# Mutating a nanobody against a Shewanella orphan protein

The starting design was a nanobody (VHH) seated against a largely helical patch of its target, an orphan protein from Shewanella.

Target sequence: MKLSVSNHTSNLYAKYVNVLACGDKPVSVFKLQEFTQDLAECQLLLNDFKWDDWYQNSHLVDSPEYIADASLHECQLLLTAMTRLERFSPGVMDNMRRQGVLIAILERCNNFSVKLAC

Starting nanobody: EVQLLESGGGEVQPGGSLRLSCAASGFTVSDYDMSWYRQAPGKQREWVSTILTTGTTLYAESVKGRFTISRDNAKNTLYLQMSSLRAEDTAVYYCAKGDGSSIGSALGEPRYWGQGTLVTVKP

Computed backbone of the complex, before any changes:
């Protein structure tokens, strides 16, 4: 049985809403690593990721409000790009947290219509 | 004032090579993620390559193995070495810089663009 992306992402929002809140308070490397592992478990990280797709859609991170109508695939694309860039350029995830982008993505994922048990 | 000036475009035969340059002023190239984009006539602008502040390079699938992005910090210049050129590489090529903020500046839409340099690969 396939676990619900929608159900598991509801748990992600609740788990991370306070930790990843925008603001000046940085998040530890260990917490970000835990977050990335949770993203993979929720199937929010794409296996067939291409940088081409990311760079053609990068405008979505310019404001949290652009994410409000993002598709599930767009959310997966943004999260995958950020986690991969974090390995090359540490601090990417905290930058997206400070801009409110990470919380916007989790909130959007929380609103998808399909739910399955994790 | 941030300025980007591309050069090195021209006509080339299929299989040929060109090196594009982007002279930057108003900022230090190595402090920012820097990108090349291209736009063919009648088509949307597309991403070609990015070099991150750490030196990591990323490439579009269509150019991987044929194009090399690099920078020369002494000359404050970004380069795109293009080889094995094909007709579909014909486009105006643009140098682009992200936001002036911290690490990860290439995540959003590039804030600054050059005027472009035309590359024509003859059939």
């Amino acid at each position: 049985m396939k676990l619900s992306v929608s159900n598991h992402t509801s748990n992600l929002y609740a788990k991370y809403v306070n930790v990843l809140a925008c603001g000046d308070k940085p998040v530890s490397v260990f917490k970000l690593q835990e977050f990335t592992q949770d993203l993979a478990e929720c199937q929010l990280l794409l296996n067939d990721f291409k940088w081409d797709d990311w760079y053609q859609n990068s405008h979505l991170v310019d404001s949290p409000e652009y994410i409000a109508d993002a598709s599930l695939h767009e959310c997966q694309l943004l999260l995958t790009a950020m986690t991969r860039l974090e390995r090359f350029s540490p601090g990417v995830m905290d930058n997206m947290r400070r801009q409110g982008v990470l919380i916007a993505i989790l909130e959007r994922c929380n609103n998808f219509s399909v739910k399955l048990a994790c | 004032e941030v300025q980007l000036l591309e050069s090195g475009g021209g006509e080339v035969q299929p299989g040929g090579s060109l090196r594009l340059s982007c002279a930057a002023s108003g900022f230090t190239v190595s402090d920012y993620d820097m990108s090349w984009y291209r736009q063919a006539p009648g088509k949307q602008r597309e991403w070609v390559s990015t070099i991150l502040t750490t030196g990591t390079t990323l490439y579009a699938e269509s150019v991987k193995g044929r194009f090399t992005i690099s920078r020369d910090n002494a000359k404050n210049t970004l380069y795109l070495q293009m080889s094995s050129l094909r007709a579909e590489d014909t486009a105006v090529y643009y140098c682009a810089k992200g936001d002036g903020s911290s690490i990860g500046s290439a995540l959003g839409e590039p804030r600054y663009w050059g005027q472009g340099t035309l590359v024509t690969v003859k059939p």

Residues are numbered sequentially along each chain, not by an antibody scheme. In the nanobody's framework, Trp47 lay against target Trp51, Asp52 and Tyr55, while Glu61 made a backbone hydrogen bond to target Asp52 despite their like charges. From CDR2, Thr50 and Leu58 met target Tyr55, and Leu52, Thr54 and Thr56 gathered around target Phe88. CDR3 placed Ile103 on the target loop at Ser89 and Gly91, Leu107 among hydrophobic helix residues, and Glu109 beside target His59 and Asp62.

All structures and effects described here are a structural model's predictions, plausible but not verified by experiment.

## Design 1: I103P

Ile103 in CDR3, which touched target Ser89 and Gly91 and made a backbone hydrogen bond to target Asn95, became proline. The mutation was predicted to be tolerated, with no clear gain, and the starting design stayed in place. Pro103 kept the hydrogen bond and the contact with target Gly91 but lost Ser89, suggesting that the isoleucine side chain added little.

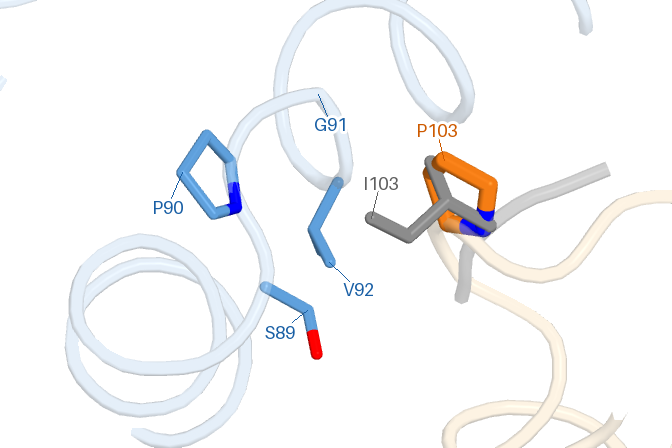
I103P beside target Ser89 to Val92, with the old side chain in gray, the new one in orange and target residues in blue. In every panel, a dashed line is a polar contact in that particular model; some don't hold up in repeat predictions, and the text doesn't count them.

## Design 2: I103H/L107V

Here Ile103 became histidine, and Leu107, which nestled among target Trp54, Leu85, Val92 and Met96, became valine. The pair was predicted to impair binding severely and was dropped. The nanobody could not be placed reliably, so there were no new contacts to interpret. The shorter, beta-branched valine may have filled the hydrophobic pocket poorly, but the histidine could also have been responsible.

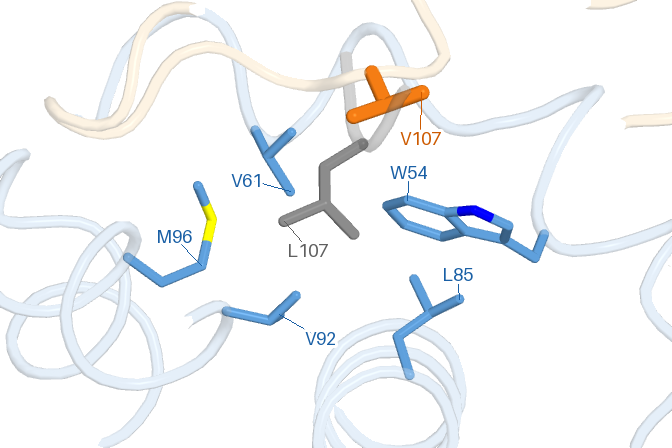
L107V, with the variant laid onto the earlier design's pose, near target Trp54, Leu85, Val92 and Met96.

## Design 3: T56S

In CDR2, Thr56 rested against target Phe88, and serine removed its methyl group while keeping a hydroxyl. The modelled interface was about as good as before, so the starting design remained the best so far. Ser56 still met target Phe88, which suggests the methyl was dispensable. A backbone hydrogen bond appeared between nanobody Ala106 and target Tyr55, without evident benefit.

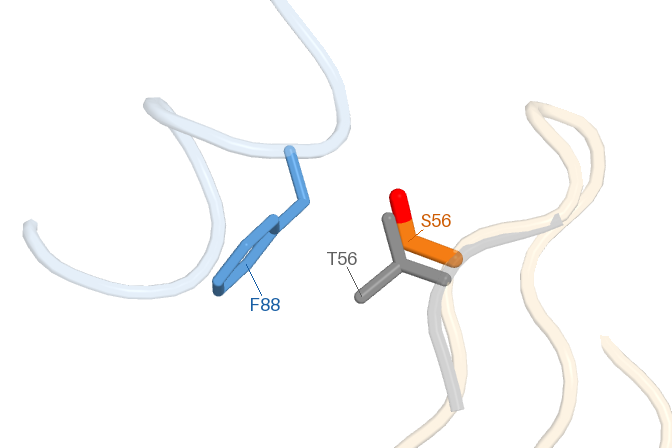
T56S next to target Phe88.

## Design 4: I103P/G108R

Proline again replaced Ile103 on the target loop, and arginine replaced Gly108, which had only grazed target Ser58, Val61 and Asp62. This combination was predicted to improve binding and became the best design so far, with both mutations carried forward.

Arg108 lay along target Val61, hydrogen-bonded to its backbone and to target Gln99, and formed a salt bridge with target Asp62. Pro103 touched target Gly91 and Val92 and kept the bond to Asn95. Elsewhere, nanobody Leu107 traded target Val92 and Met96 for Met82, Glu61 reached target Lys50, Ala106 bonded to target Tyr55, and Glu109 left target His59. Because I103P alone had been neutral, the arginine probably supplied the gain, perhaps with help from the proline. Its long, positively charged side chain could reach polar groups that glycine could not.

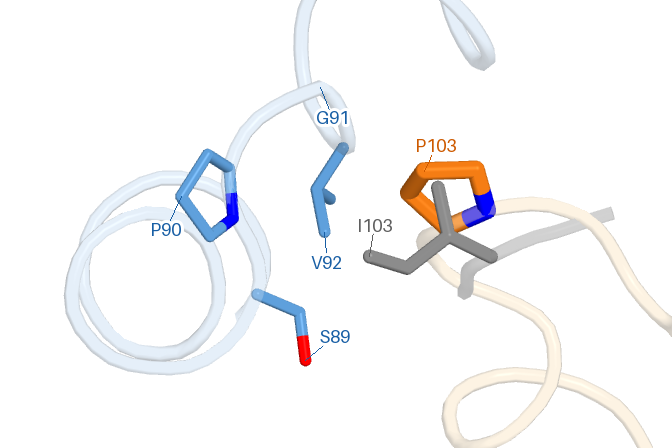
I103P against target Ser89, Pro90, Gly91 and Val92.

## Design 5: R108L

Leucine took the place of Arg108, the partner of target Val61, Asp62 and Gln99. The modelled interface deteriorated, and arginine was retained. Leu108 still touched target Val61 but could form neither the salt bridge nor the hydrogen bonds, and a new bond from nanobody Glu109 to target Ser58 did not compensate. Hydrophobic contact alone seemed insufficient here.

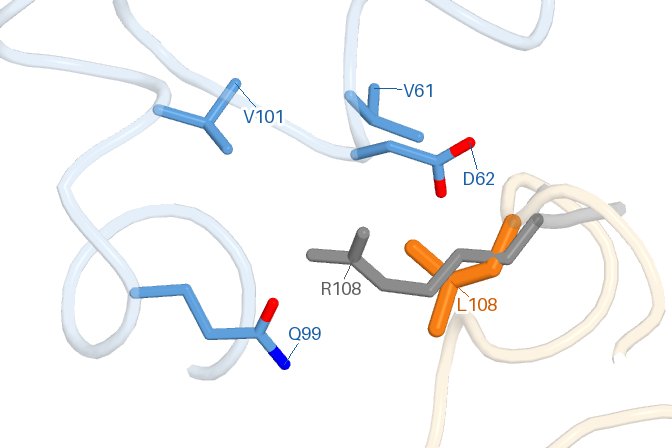
R108L near target Val61, Asp62 and Gln99.

## Design 6: P103I/L107F

Pro103, on target Gly91 and Val92, reverted to isoleucine. Leu107, now surrounded by target Trp51, Trp54, Ala81, Met82 and Leu85, became phenylalanine. Together the mutations were predicted to be damaging, and neither was kept.

CDR3 sat differently: Ile103 occupied the hydrophobic patch of target Trp54, Met82, Leu85, Val92 and Met96, while Phe107 touched only Met96. The bond from nanobody Ala106 to target Tyr55 disappeared. The ring may have been too bulky for leucine's seat, although this pair could not separate the two effects.

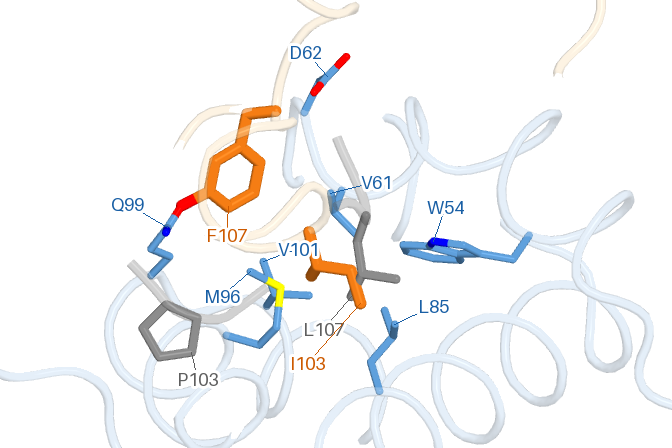
P103I/L107F, with the old binder laid onto the new pose, near target Trp54, Val61, Leu85 and Met96.

## Design 7: T50S/L52F

In the best design so far, Thr50 only brushed target Tyr55, and Leu52 leaned on target Leu85. Changing them to serine and phenylalanine, respectively, was predicted to diminish binding, so both were set aside. The new residues had the same partners as the old ones, leaving the loss unexplained by the contacts and attributable to neither mutation alone.

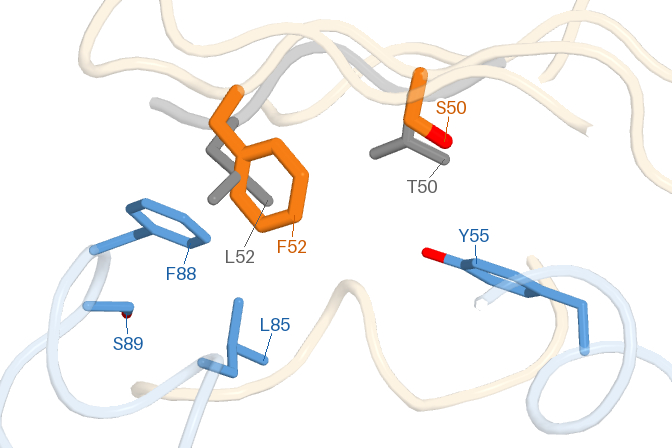
T50S/L52F with target Tyr55, Leu85, Phe88 and Ser89.

## Design 8: T56S

Thr56, still against target Phe88, was again changed to serine, this time alongside Pro103 and Arg108. The mutation was predicted to be advantageous, making T56S/I103P/G108R the best design so far. Ser56 simply kept the contact with target Phe88, so the contacts offered no explanation. The contrast with design 3 suggests that a small mutation's value can depend on the rest of the binder.

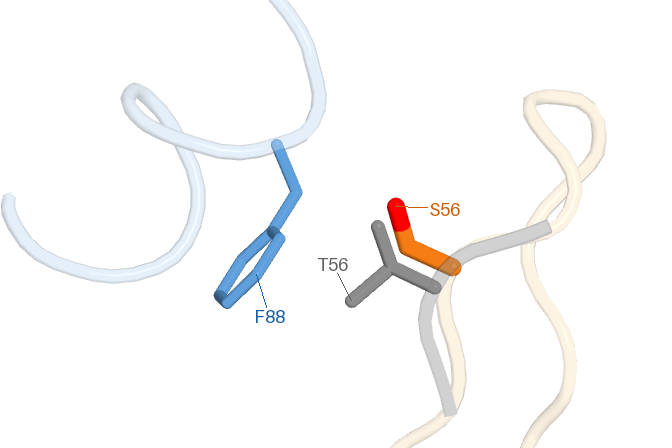
T56S beside target Phe88.

## Design 9: P103T

Threonine replaced Pro103, which touched target Gly91 and Val92 and bonded to target Asn95. Predicted binding was essentially unchanged, and proline stayed. Thr103 preserved those interactions and added contact with target Ser89. Isoleucine, proline and threonine had each supported the backbone hydrogen bond, which may have mattered more than the particular side chain.

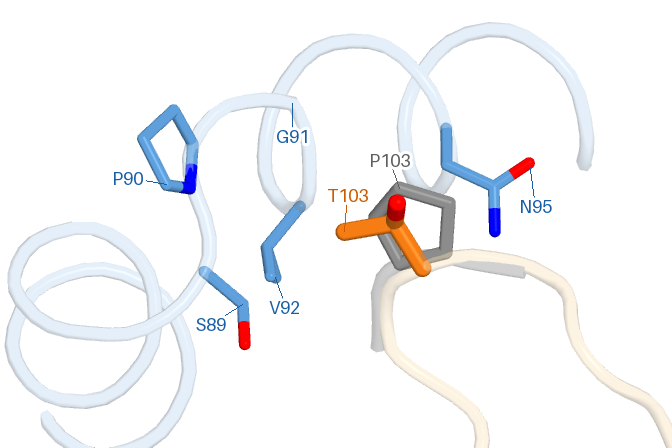
P103T alongside target Ser89 to Val92 and Asn95.

## Design 10: L52F/Y59A

Leu52, in contact with target Leu85 and Phe88, became phenylalanine, while Tyr59, at the fringe of target Asp52, became alanine. The modelled interface deteriorated sharply, and the pair was discarded.

Phe52 kept the same partners, and Ala59 had no lasting contact with the target. Nanobody Glu61 lost its interactions with target Lys50 and Asp52, and nanobody Glu46 now lay near the like-charged Asp52. Tyr59 may have supported this part of the nanobody from within, but neither mutation was tested alone.

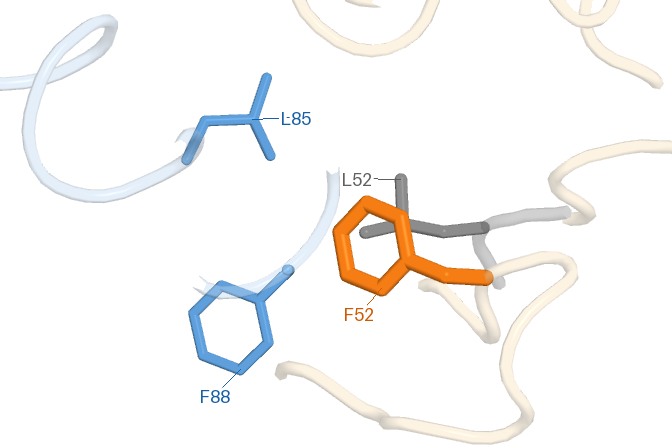
L52F near target Leu85 and Phe88.

## Design 11: P103L/A106I

Two CDR3 residues grew larger. Pro103, by target Gly91, Val92 and Asn95, became leucine, and Ala106, with its backbone hydrogen bond to target Tyr55, became isoleucine. This was predicted to be highly damaging and was not carried forward.

Leu103 touched target Gly91 and Asn95, and Ile106 touched target Leu85, but both positions lost their backbone hydrogen bonds. Nanobody Leu107 also lost contact with target Trp51 and a backbone bond to target Trp54. Added bulk at one or both sites probably displaced the loop.

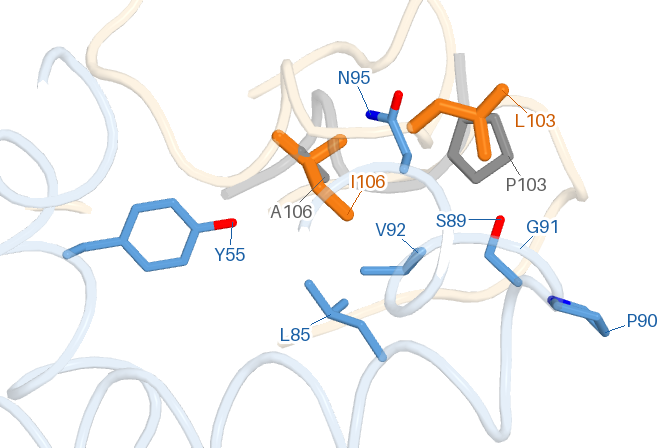
P103L/A106I among target Tyr55, Leu85, Gly91 and Asn95.

## Design 12: G98S

Gly98, a CDR3 residue with no persistent target contact, became serine. The mutation was predicted to boost binding and joined the best design so far. Ser98 made no stable contact either, so the interface itself did not explain the gain. Serine allows fewer backbone conformations than glycine and may have steadied the loop in its bound shape.

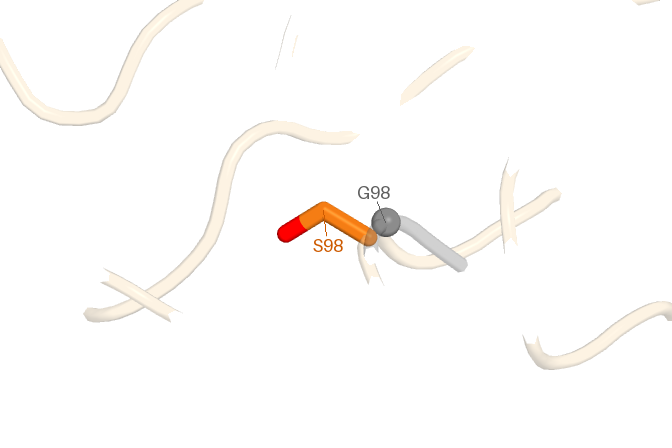
G98S, with no target residue close enough to be drawn.

## Design 13: R108S

Arg108, engaged with target Val61, Asp62 and Gln99, was shortened to serine. The change was predicted to impair binding, so arginine remained. Ser108 made only glancing contact with target Ser58, Val61 and Asp62. Together with the leucine variant, this suggested that the position needed both reach and a charged, hydrogen-bonding tip.

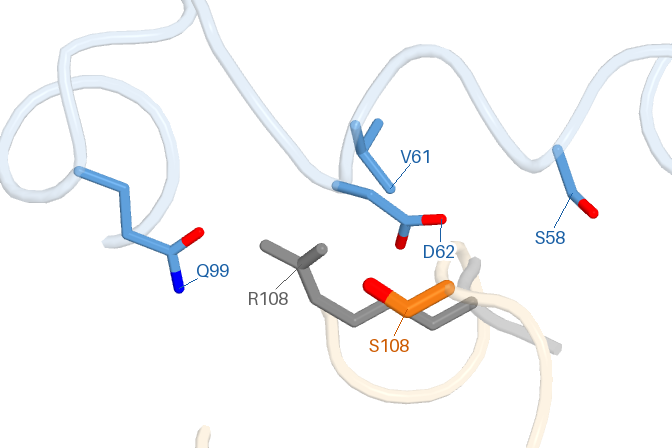
R108S near target Ser58, Val61, Asp62 and Gln99.

## Design 14: L107F

Leu107 sat among target Trp51, Trp54, Ala81, Met82 and Leu85, with a backbone hydrogen bond to Trp54. Phenylalanine, introduced alone this time, was predicted to diminish binding greatly and was rejected.

The ring stayed in the pocket and reached target Val61 and Met96, but the Trp51 contact and the hydrogen bond were lost. Although the arrangement differed from that in design 6, both results fit a pocket better shaped for leucine. Touching more residues need not mean fitting better.

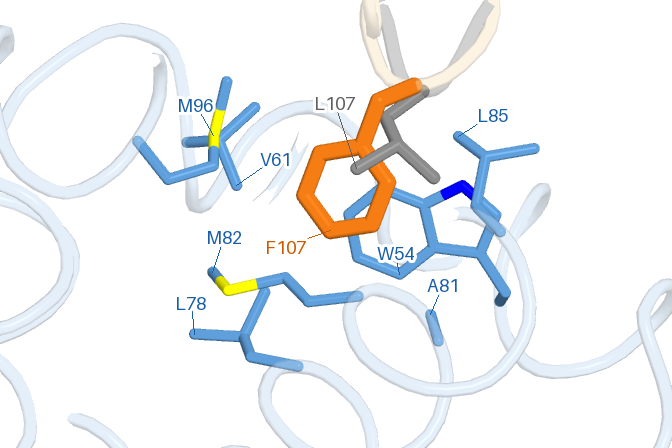
L107F among target Trp54, Val61, Ala81, Met82, Leu85 and Met96.

## Design 15: E109I

Glu109, by now only skimming target Ser58, became isoleucine. The swap was predicted to be tolerated, leaving the best design so far unchanged. Ile109 was just as peripheral, which probably explains why exchanging a charge for a hydrophobic group mattered so little.

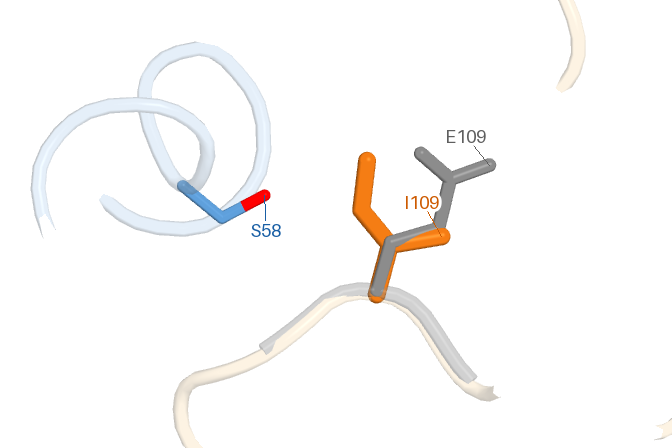
E109I beside target Ser58.

## Design 16: Y59F/G104R

Tyr59, at the edge of target Asp52, became phenylalanine, and Gly104, in faint contact with target Leu85, Val92 and Met96, became arginine. The pair was predicted to impair binding and was not kept.

Phe59 remained marginal. Arg104 touched target Asn95 and Met96 and hydrogen-bonded to Asn95 and the backbone of target Val61. Meanwhile, nanobody Arg108 lost its hydrogen bonds to target Val61 and Gln99, and Pro103 lost its bond to target Asn95. The new arginine seemed to compete for partners already in use, though a cost from Y59F could not be excluded.

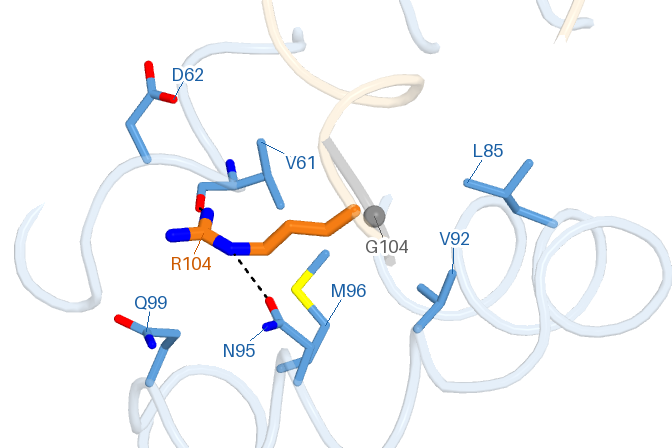
G104R near target Val61, Asp62, Asn95, Met96 and Gln99.

## The resulting nanobody: T56S/G98S/I103P/G108R

Design 12 was the best overall. Its interface was modelled with confidence, and its mutations together were predicted to improve binding greatly over the start.

Final sequence: EVQLLESGGGEVQPGGSLRLSCAASGFTVSDYDMSWYRQAPGKQREWVSTILTTGSTLYAESVKGRFTISRDNAKNTLYLQMSSLRAEDTAVYYCAKSDGSSPGSALREPRYWGQGTLVTVKP

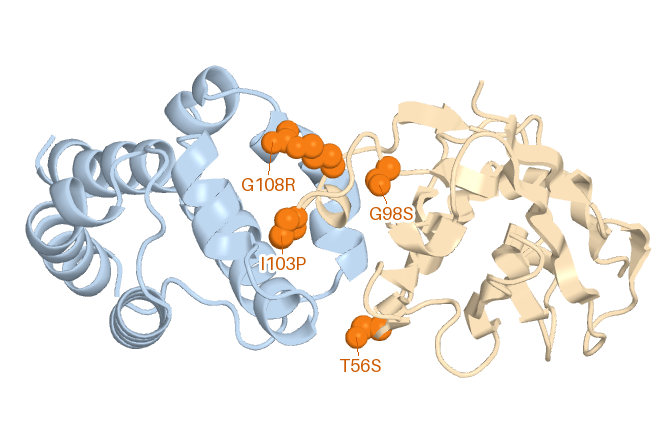
The whole final complex, with the target in pale blue, the nanobody in pale orange and side chains that differ from the start as orange spheres.

## What this target wants from a binder

The predictions favored a CDR3 anchored by two neighbors. Leu107 filled the hydrophobic pocket of target Trp51, Trp54, Ala81, Met82 and Leu85, while the long, positive Arg108 reached target Val61, Asp62 and Gln99. Backbone hydrogen bonds from nanobody positions 103, 106 and 107 to target Asn95, Tyr55 and Trp54 completed the fit. Position 103 accepted proline, threonine or isoleucine, and position 109 accepted glutamate or isoleucine.

Outside CDR3, the favored design kept hydrophobic Trp47, Leu52 and Leu58 against the aromatic surface of target Trp51, Tyr55 and Phe88, with Thr54 bonded to the Phe88 backbone. Of these nanobody residues, only Leu52 was varied. Serine was preferred at nanobody position 98 and, once Pro103 and Arg108 were present, at 56.

The predictions disfavored phenylalanine at nanobody position 107 and leucine or serine at 108. They also disfavored the tested pairs that enlarged position 52, 104 or 106, although blame within each pair remained uncertain. In CDR3 especially, they argued against added bulk that gains contact at the expense of existing hydrogen bonds.